# Swapping side chains on a nanobody against a Brevibacterium metalloprotease

Our target was a metalloprotease from Brevibacterium: MTERPAEGFGRLLVERSGGIGGMLLVWEVDIDASTRRDDLGPRIAELPWSDSRQSDDGPQTTGADRFAYLIESRFGRVRFGESQMPSEWKQLVDDVREVVEPQRRQPG

Our starting nanobody, numbered sequentially along its chain, was: QLQLVESGGGLVQAGGSMRLSCAASGSSIDEDRGWHRQAPGKQRELVAAIEDGVTVYDDSVKGRFTISRDNTKNTVYLQMNSLKVEDTAVYYCARNKSPNTVELYWGQGTQVTVSS

The predicted pose of the binder on its target:
Amino acid sequence: MTERPAEGFGRLLVERSGGIGGMLLVWEVDIDASTRRDDLGPRIAELPWSDSRQSDDGPQTTGADRFAYLIESRFGRVRFGESQMPSEWKQLVDDVREVVEPQRRQPG
Amino acid sequence: QLQLVESGGGLVQAGGSMRLSCAASGSSIDEDRGWHRQAPGKQRELVAAIEDGVTVYDDSVKGRFTISRDNTKNTVYLQMNSLKVEDTAVYYCARNKSPNTVELYWGQGTQVTVSS
Repeated sequence: MTERPAEGFGRLLVERSGGIGGMLLVWEVDIDASTRRDDLGPRIAELPWSDSRQSDDGPQTTGADRFAYLIESRFGRVRFGESQMPSEWKQLVDDVREVVEPQRRQPG
Repeated sequence: QLQLVESGGGLVQAGGSMRLSCAASGSSIDEDRGWHRQAPGKQRELVAAIEDGVTVYDDSVKGRFTISRDNTKNTVYLQMNSLKVEDTAVYYCARNKSPNTVELYWGQGTQVTVSS
């Protein structure tokens, strides 16, 4: 098991937009305070985060995806369309959804 | 291929309850399903949906309405409690045409009228 970084793992934010409802849903977890810290923390720290400033105009979507995701932590941020999300990121989102209930945000 | 059949609408007094049903016919499809409503002179708006296993509600109905699914009947229900006159609308069931598409199928709608 990877040891915890000195500053901890921080907070994880998962935003999902689109769908039949057209709602912006936000799951937010304080990883260091979570009962899943020892599982989620190392996984989050090891994920291939990327800076959104690299040729990234947002999620890699076909425009037909039901959902677009933004995932953000102290380690970085990434965006995916539903159909472009790699399995490890999908599993992270699933795990986060079991830990916290989403909050609705105004889409702007 | 598939049809959505809404039922359960009608006239109810304010404070009352009503349950809407949305049955999908045809092939069994694990898909998102939701309810929208349209009051006279207004745009169609979301009421509640089950999206990728997540239940969502418009703020105006949260706590009063409950969406649920019976997978054995391919049917989604909307339980409406503590109904208000402003809930009066045509309620439409919707689903995505297939996984990973934004296009929707809509039902024919069922009228819900809440009288004071």

Every structure and every verdict on binding here came from a prediction, and none was measured.

## E51Q/D52Y/T101V

After E51Q/D52Y/T101V, the binder was predicted to lose affinity relative to the starting design, our first incumbent. In CDR2, E51 had formed a salt bridge with the target's R16 and hydrogen bonds to its backbone at I20 and G21, while D52 had paired with target R97. In CDR3, T101 had bonded backbone to backbone with target A64.

The variant could not be placed reliably. Removing the acids may have hurt, but we could not single out any swap.

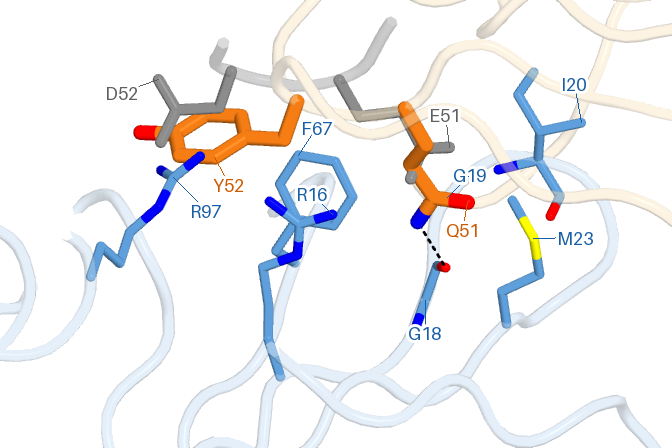
E51Q/D52Y is shown with old side chains in gray, new ones in orange and target residues, including R16, I20 and R97, in blue. Dashes in these pictures mark polar contacts in a single prediction; the text counts only contacts that most of the models share.

## N96L

For the N96L variant, predicted binding persisted essentially unchanged. N96, in CDR3, had rested against target R66. Leucine kept that contact and reached target G19 too. Elsewhere, binder E51 picked up target M23, while binder D32 stopped leaning on R66. It looked like an even trade, and the incumbent stayed.

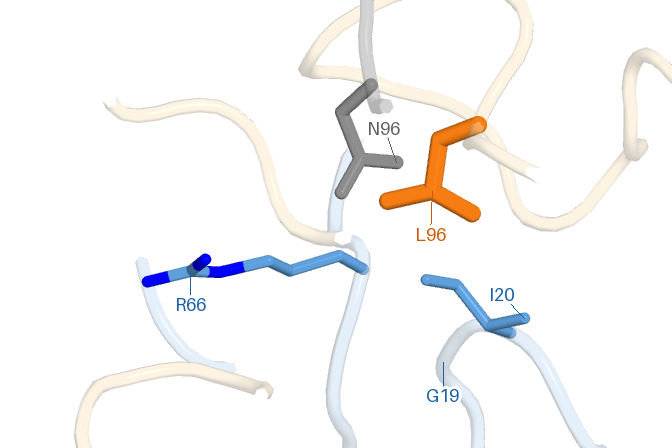
N96L is shown beside target G19, I20 and R66.

## E51W/V54A/R95I

Between the incumbent and E51W/V54A/R95I, the better predicted binder was the incumbent. Tryptophan replaced the acid that had paired with target R16, alanine shortened a CDR2 side chain lying against target W27, and isoleucine replaced a CDR3 arginine that only grazed target I20. With no dependable model of the new complex, the cause remained open.

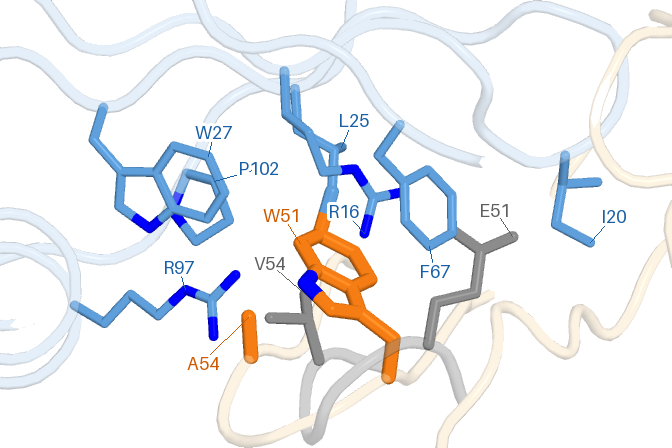
E51W/V54A is shown among target residues including R16, I20 and W27.

## Y57H/R95G

After Y57H/R95G, computed affinity was roughly at parity with the incumbent's. Both positions had been peripheral, with Y57 in CDR2 brushing target M23 and R104, and R95 brushing target I20. That might explain the tolerance, although the variant's binding mode was uncertain. Neither swap was kept.

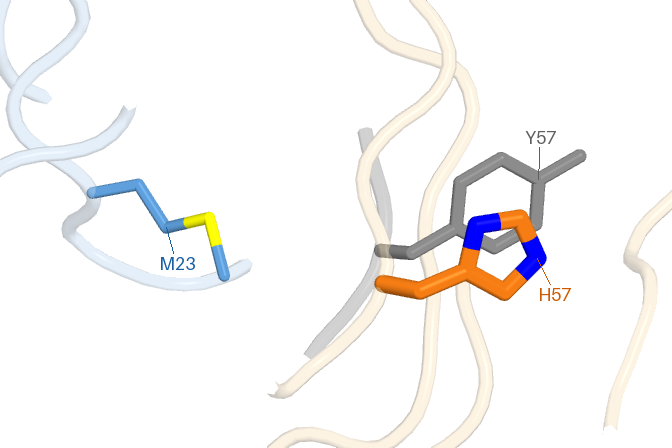
Y57H is shown next to target M23.

## G34M/E51R/Y57W

For G34M/E51R/Y57W, modelled binding deteriorated. G34, in CDR1, and Y57 had made only glancing contacts, and both gained bulk. E51R put a positive charge where an acid had faced target R16. Repulsion or crowding was plausible, but no trustworthy structure emerged to show either, and the starting design remained the incumbent.

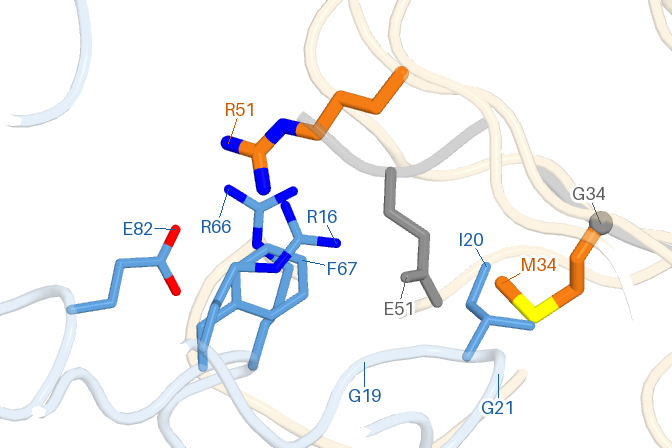
G34M/E51R is shown near target R16, I20 and F67, with the variant laid onto the earlier design's pose.

## V102P

Of the incumbent and V102P, the variant was predicted to bind better. This CDR3 valine had skimmed the target loop at G63, A64 and D65, whereas proline settled against A64. Proline restricts the backbone, so it may also have held CDR3 in a shape suited to that loop. We carried V102P forward.

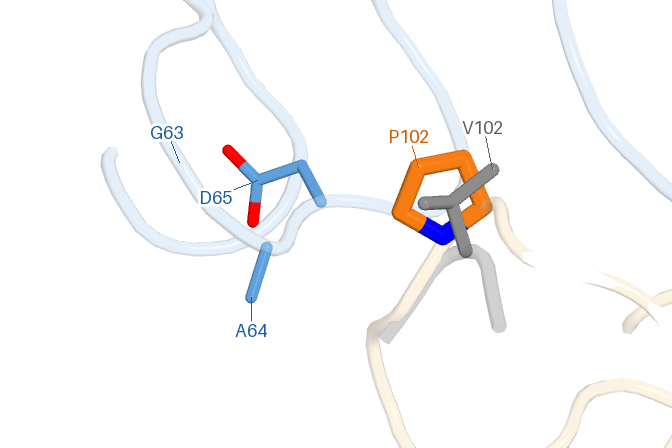
V102P is shown alongside target G63, A64 and D65.

## E51L/V56F/L104I

After E51L/V56F/L104I, the binder showed a large predicted gain in affinity over the incumbent. The pose shifted. Position 51 gave up its salt bridge and hydrogen bonds, and the leucine lay against the target's hydrophobic M23 and L25. Also in CDR2, V56 had touched M23 and L25; phenylalanine kept L25 and extended along the target's P102, Q103 and R104. In CDR3, isoleucine met target I20 as leucine had. Meanwhile, binder D32 switched its salt bridge from target R66 to R16, and binder D52 gained target W27.

A reasonable reading was that CDR2 now matched a hydrophobic patch while another acid looked after R16. The swaps shared the credit, and all entered the incumbent.

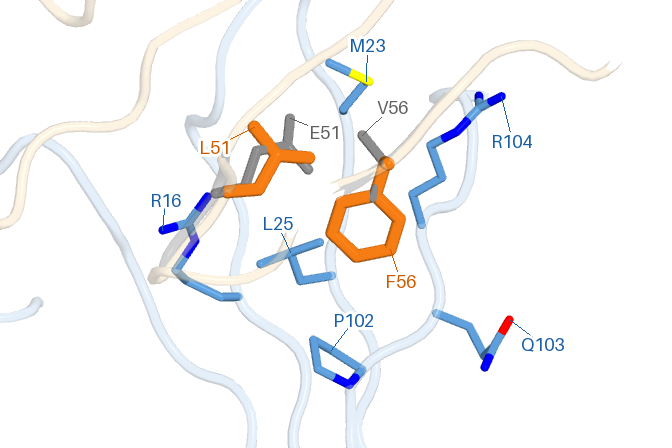
E51L/V56F is shown with target R16, M23, L25 and P102 to R104, with the old binder laid onto the new pose.

## G34F/D58W/I104Y

For G34F/D58W/I104Y, predicted binding deteriorated sharply. Binder I104 had sat against target I20, with G34 close by, while D58 in CDR2 had lightly touched target R104. Aromatic rings may have overfilled the space around I20, but the variant had no reliable placement to confirm that. The incumbent stood.

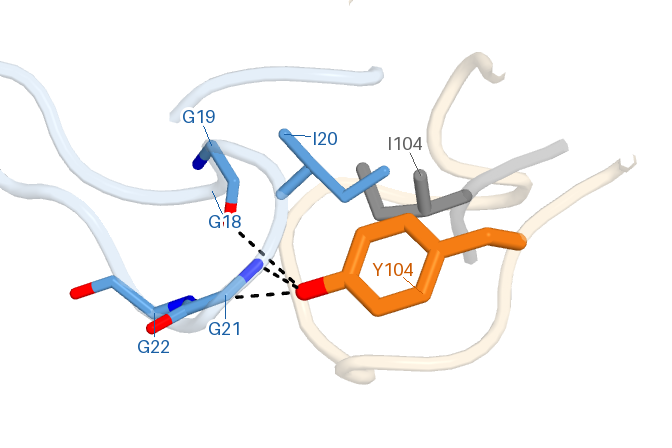
I104Y is shown by the target stretch from G18 to G22.

## A49Y/L51F

Between the incumbent and A49Y/L51F, the incumbent was by far the better predicted binder. A49, in CDR2, had lacked a steady partner; tyrosine hydrogen-bonded to target R16 and touched I20 and M23. But position 51 left target M23 and L25 for F67, binder D32 lost its salt bridge to R16, and binder D52 lost target W27. Apparently the new contacts were worth less than those they displaced.

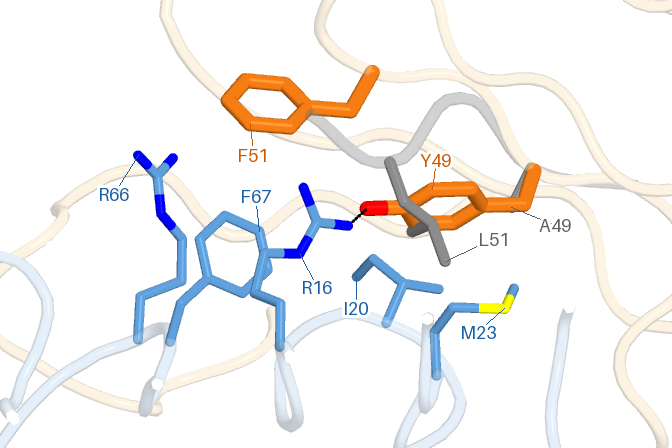
A49Y/L51F is shown with target R16, I20, M23 and F67, with the old binder laid onto the new pose.

## R33S/F56Y

After R33S/F56Y, the binder was expected to lose affinity relative to the incumbent. Position 33, in CDR1, grazed target I20 before and after. The visible change was at 56, where tyrosine kept target R104 but lost L25, P102 and Q103. An added hydroxyl may have suited that partly hydrophobic site poorly, though R33S could have contributed. Both swaps were dropped.

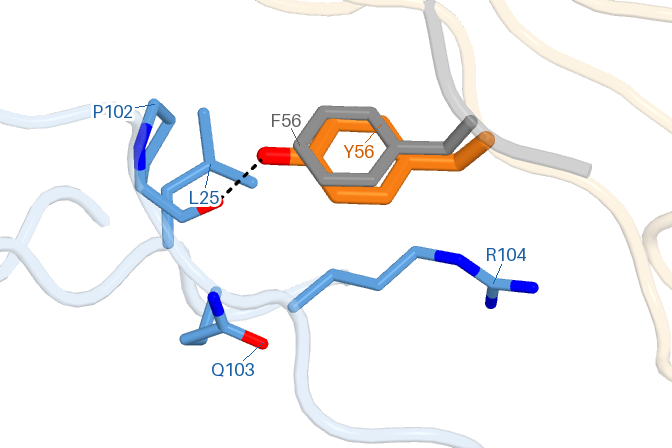
F56Y is shown with target L25, P102, Q103 and R104.

## N96Y/P99N

For N96Y/P99N, computed binding fell steeply. In the incumbent's CDR3, N96 had hydrogen-bonded to the backbone of target G18 and rested on R66, while P99 had just reached target A64. The new complex was too uncertain to read, so a lost hydrogen bond, added bulk and a looser loop all remained candidates.

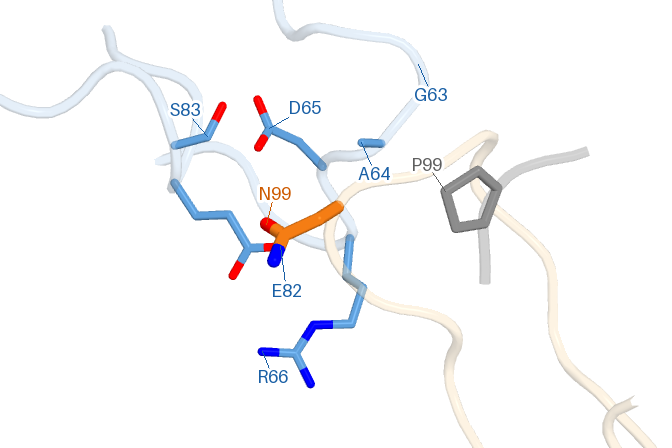
P99N is shown near target G63 to R66, with the variant laid onto the earlier design's pose.

## A49N/Y57F

Of the incumbent and A49N/Y57F, the predictions strongly preferred the incumbent. A49 had made no lasting contact, and Y57 had scarcely met target R104. The variant yielded no convincing arrangement on the target, and the contacts did not explain so large a loss.

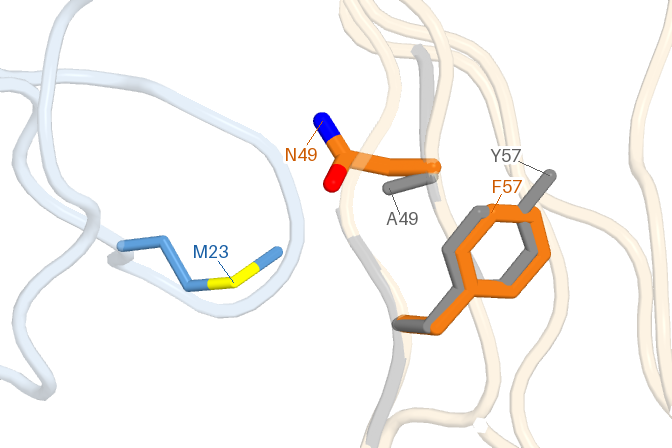
A49N/Y57F is shown with target M23, with the variant laid onto the earlier design's pose.

## L51V/D52Y

After L51V/D52Y, predicted affinity was about level with the incumbent's. The smaller valine kept target L25 but let go of M23, which binder A49 picked up. Tyrosine stayed against target W27 and R97, with a hydrogen bond replacing the salt bridge to R97. Binder D32 also bonded to the backbone of target I20, and binder V54 reached target E101. Gains and losses seemed to cancel, and the incumbent stayed.

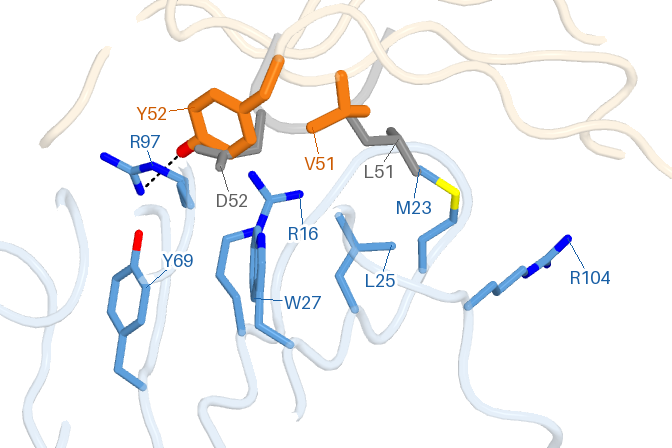
L51V/D52Y is shown among target residues including M23, L25, W27 and R97.

## E31D/A94W

For E31D/A94W, modelled binding improved. Position 31, in CDR1, remained at the fringe of target R66. In CDR3, A94 had already touched target I20, and tryptophan offered it a much broader hydrophobic face. Framework W106 joined in around I20 as binder D32 withdrew, and binder N96 and S98 gained hydrogen bonds with R66.

The contacts suggested a better enclosure of I20, though neither swap was tried alone. We carried both forward.

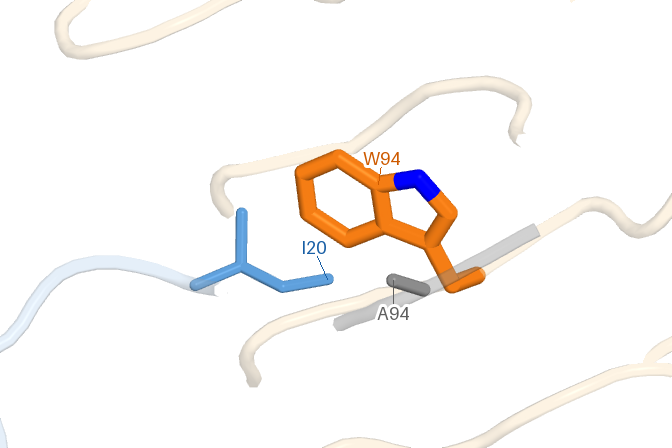
A94W is shown against target I20.

## D52Y

Between the incumbent and D52Y alone, the incumbent was much the better predicted binder. Tyrosine still lay against target W27 and R97 and hydrogen-bonded to R97, but the salt bridge was gone. New contacts from binder D31 and P102 to target R66 did not appear to compensate.

Remember that this swap had been tolerated alongside L51V, before E31D/A94W. The cost of losing the charge, or of fitting the ring, presumably depended on the surrounding residues.

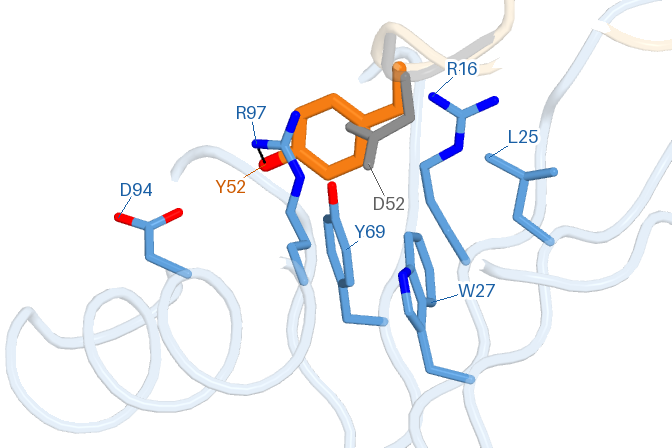
D52Y is shown with target residues including L25, W27 and R97.

## K97E

After K97E, the binder's computed affinity roughly matched the incumbent's. This CDR3 position only brushed target R66, whichever charge it carried. Binder D31 gained a salt bridge with R66 and binder N96 leaned against it, while binder S98 lost its hydrogen bond there. An acid merely near an arginine seemed to buy nothing, and the swap was not kept.

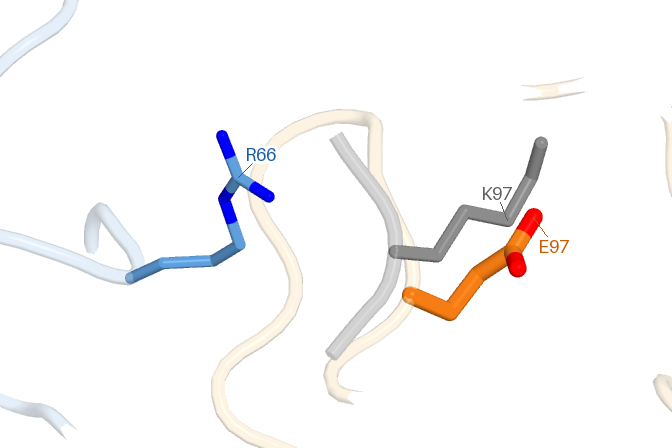
K97E is shown beside target R66.

## F56I/N96W/T101F

For F56I/N96W/T101F, predicted binding worsened greatly. F56I removed the ring spanning target L25 and P102 to R104. N96W put bulk where asparagine had met target R66 and F67, and T101F enlarged a residue at the edge of target A64 and R66. Lost coverage or crowding could have been responsible, but the complex could not be modelled with confidence.

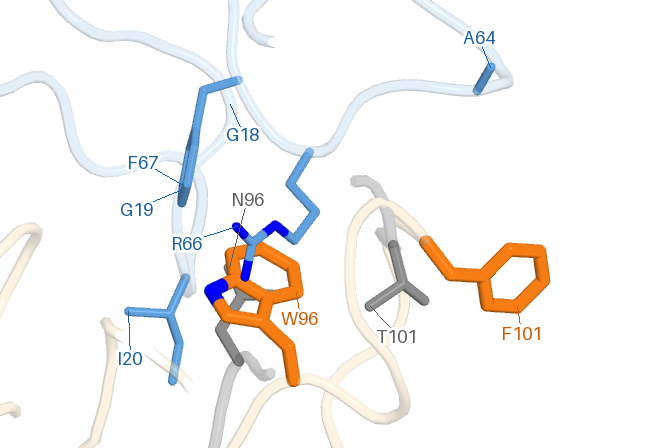
N96W/T101F is shown near target residues including A64, R66 and F67.

## N100R

Of the incumbent and N100R, neither was clearly the better predicted binder. N100, in CDR3, had hovered by target A64, D65, E82 and S83. Arginine kept only a faint touch on A64 and formed no salt bridge with the nearby acids. Binder P99 gained a backbone hydrogen bond with target R66, to no evident benefit, so the incumbent stayed.

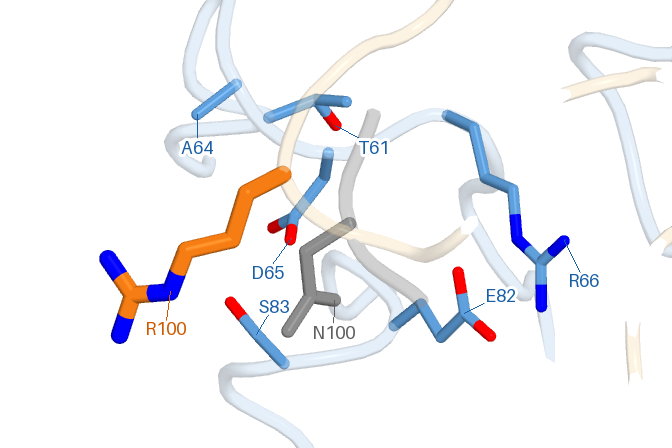
N100R is shown with target residues including A64, D65, R66 and E82.

## E31D/E51L/V56F/A94W/V102P/L104I

The best design overall had a confidently modelled interface and was predicted to bind far better than the start: QLQLVESGGGLVQAGGSMRLSCAASGSSIDDDRGWHRQAPGKQRELVAAILDGVTFYDDSVKGRFTISRDNTKNTVYLQMNSLKVEDTAVYYCWRNKSPNTPEIYWGQGTQVTVSS

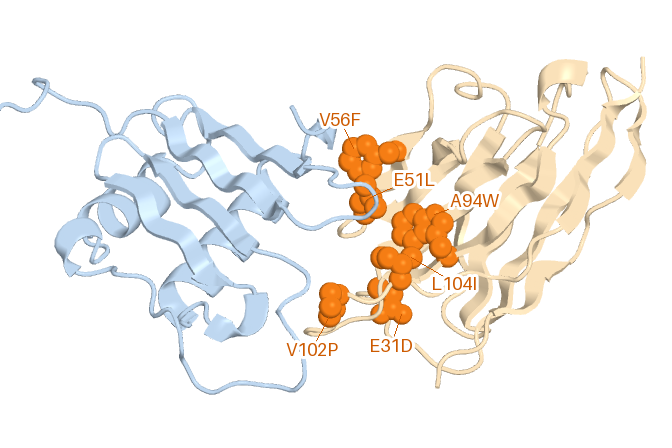
The whole final complex is shown with the target in pale blue, the binder in pale orange and side chains that differ from the start as orange spheres.

So what did this target want? First, the predictions favored hydrophobic cover in two places. Target I20 was surrounded by binder H36, W94, I104 and W106. The surface running from target M23 and L25 to P102, Q103 and R104 was met by binder L46, L51, V54 and F56. An aliphatic residue at 51 and phenylalanine at 56 fared best, although those positions were only ever changed in combinations.

Second, they favored polar partners for the target's arginines: an acid at binder 32 for R16, an acid at 52 for R97, and hydrogen bonds from N96 and S98 for R66. In CDR3, they also favored proline at 102 beside target A64, the only gain traced to a single swap.

Finally, they disfavored designs carrying larger residues at binder 34 or 49, aromatics at 51 or 96, or replacements for F56, all on evidence from combined swaps. Tyrosine at 52 was costly on its own, and changing the charge at the peripheral positions 97 and 100 brought no predicted benefit.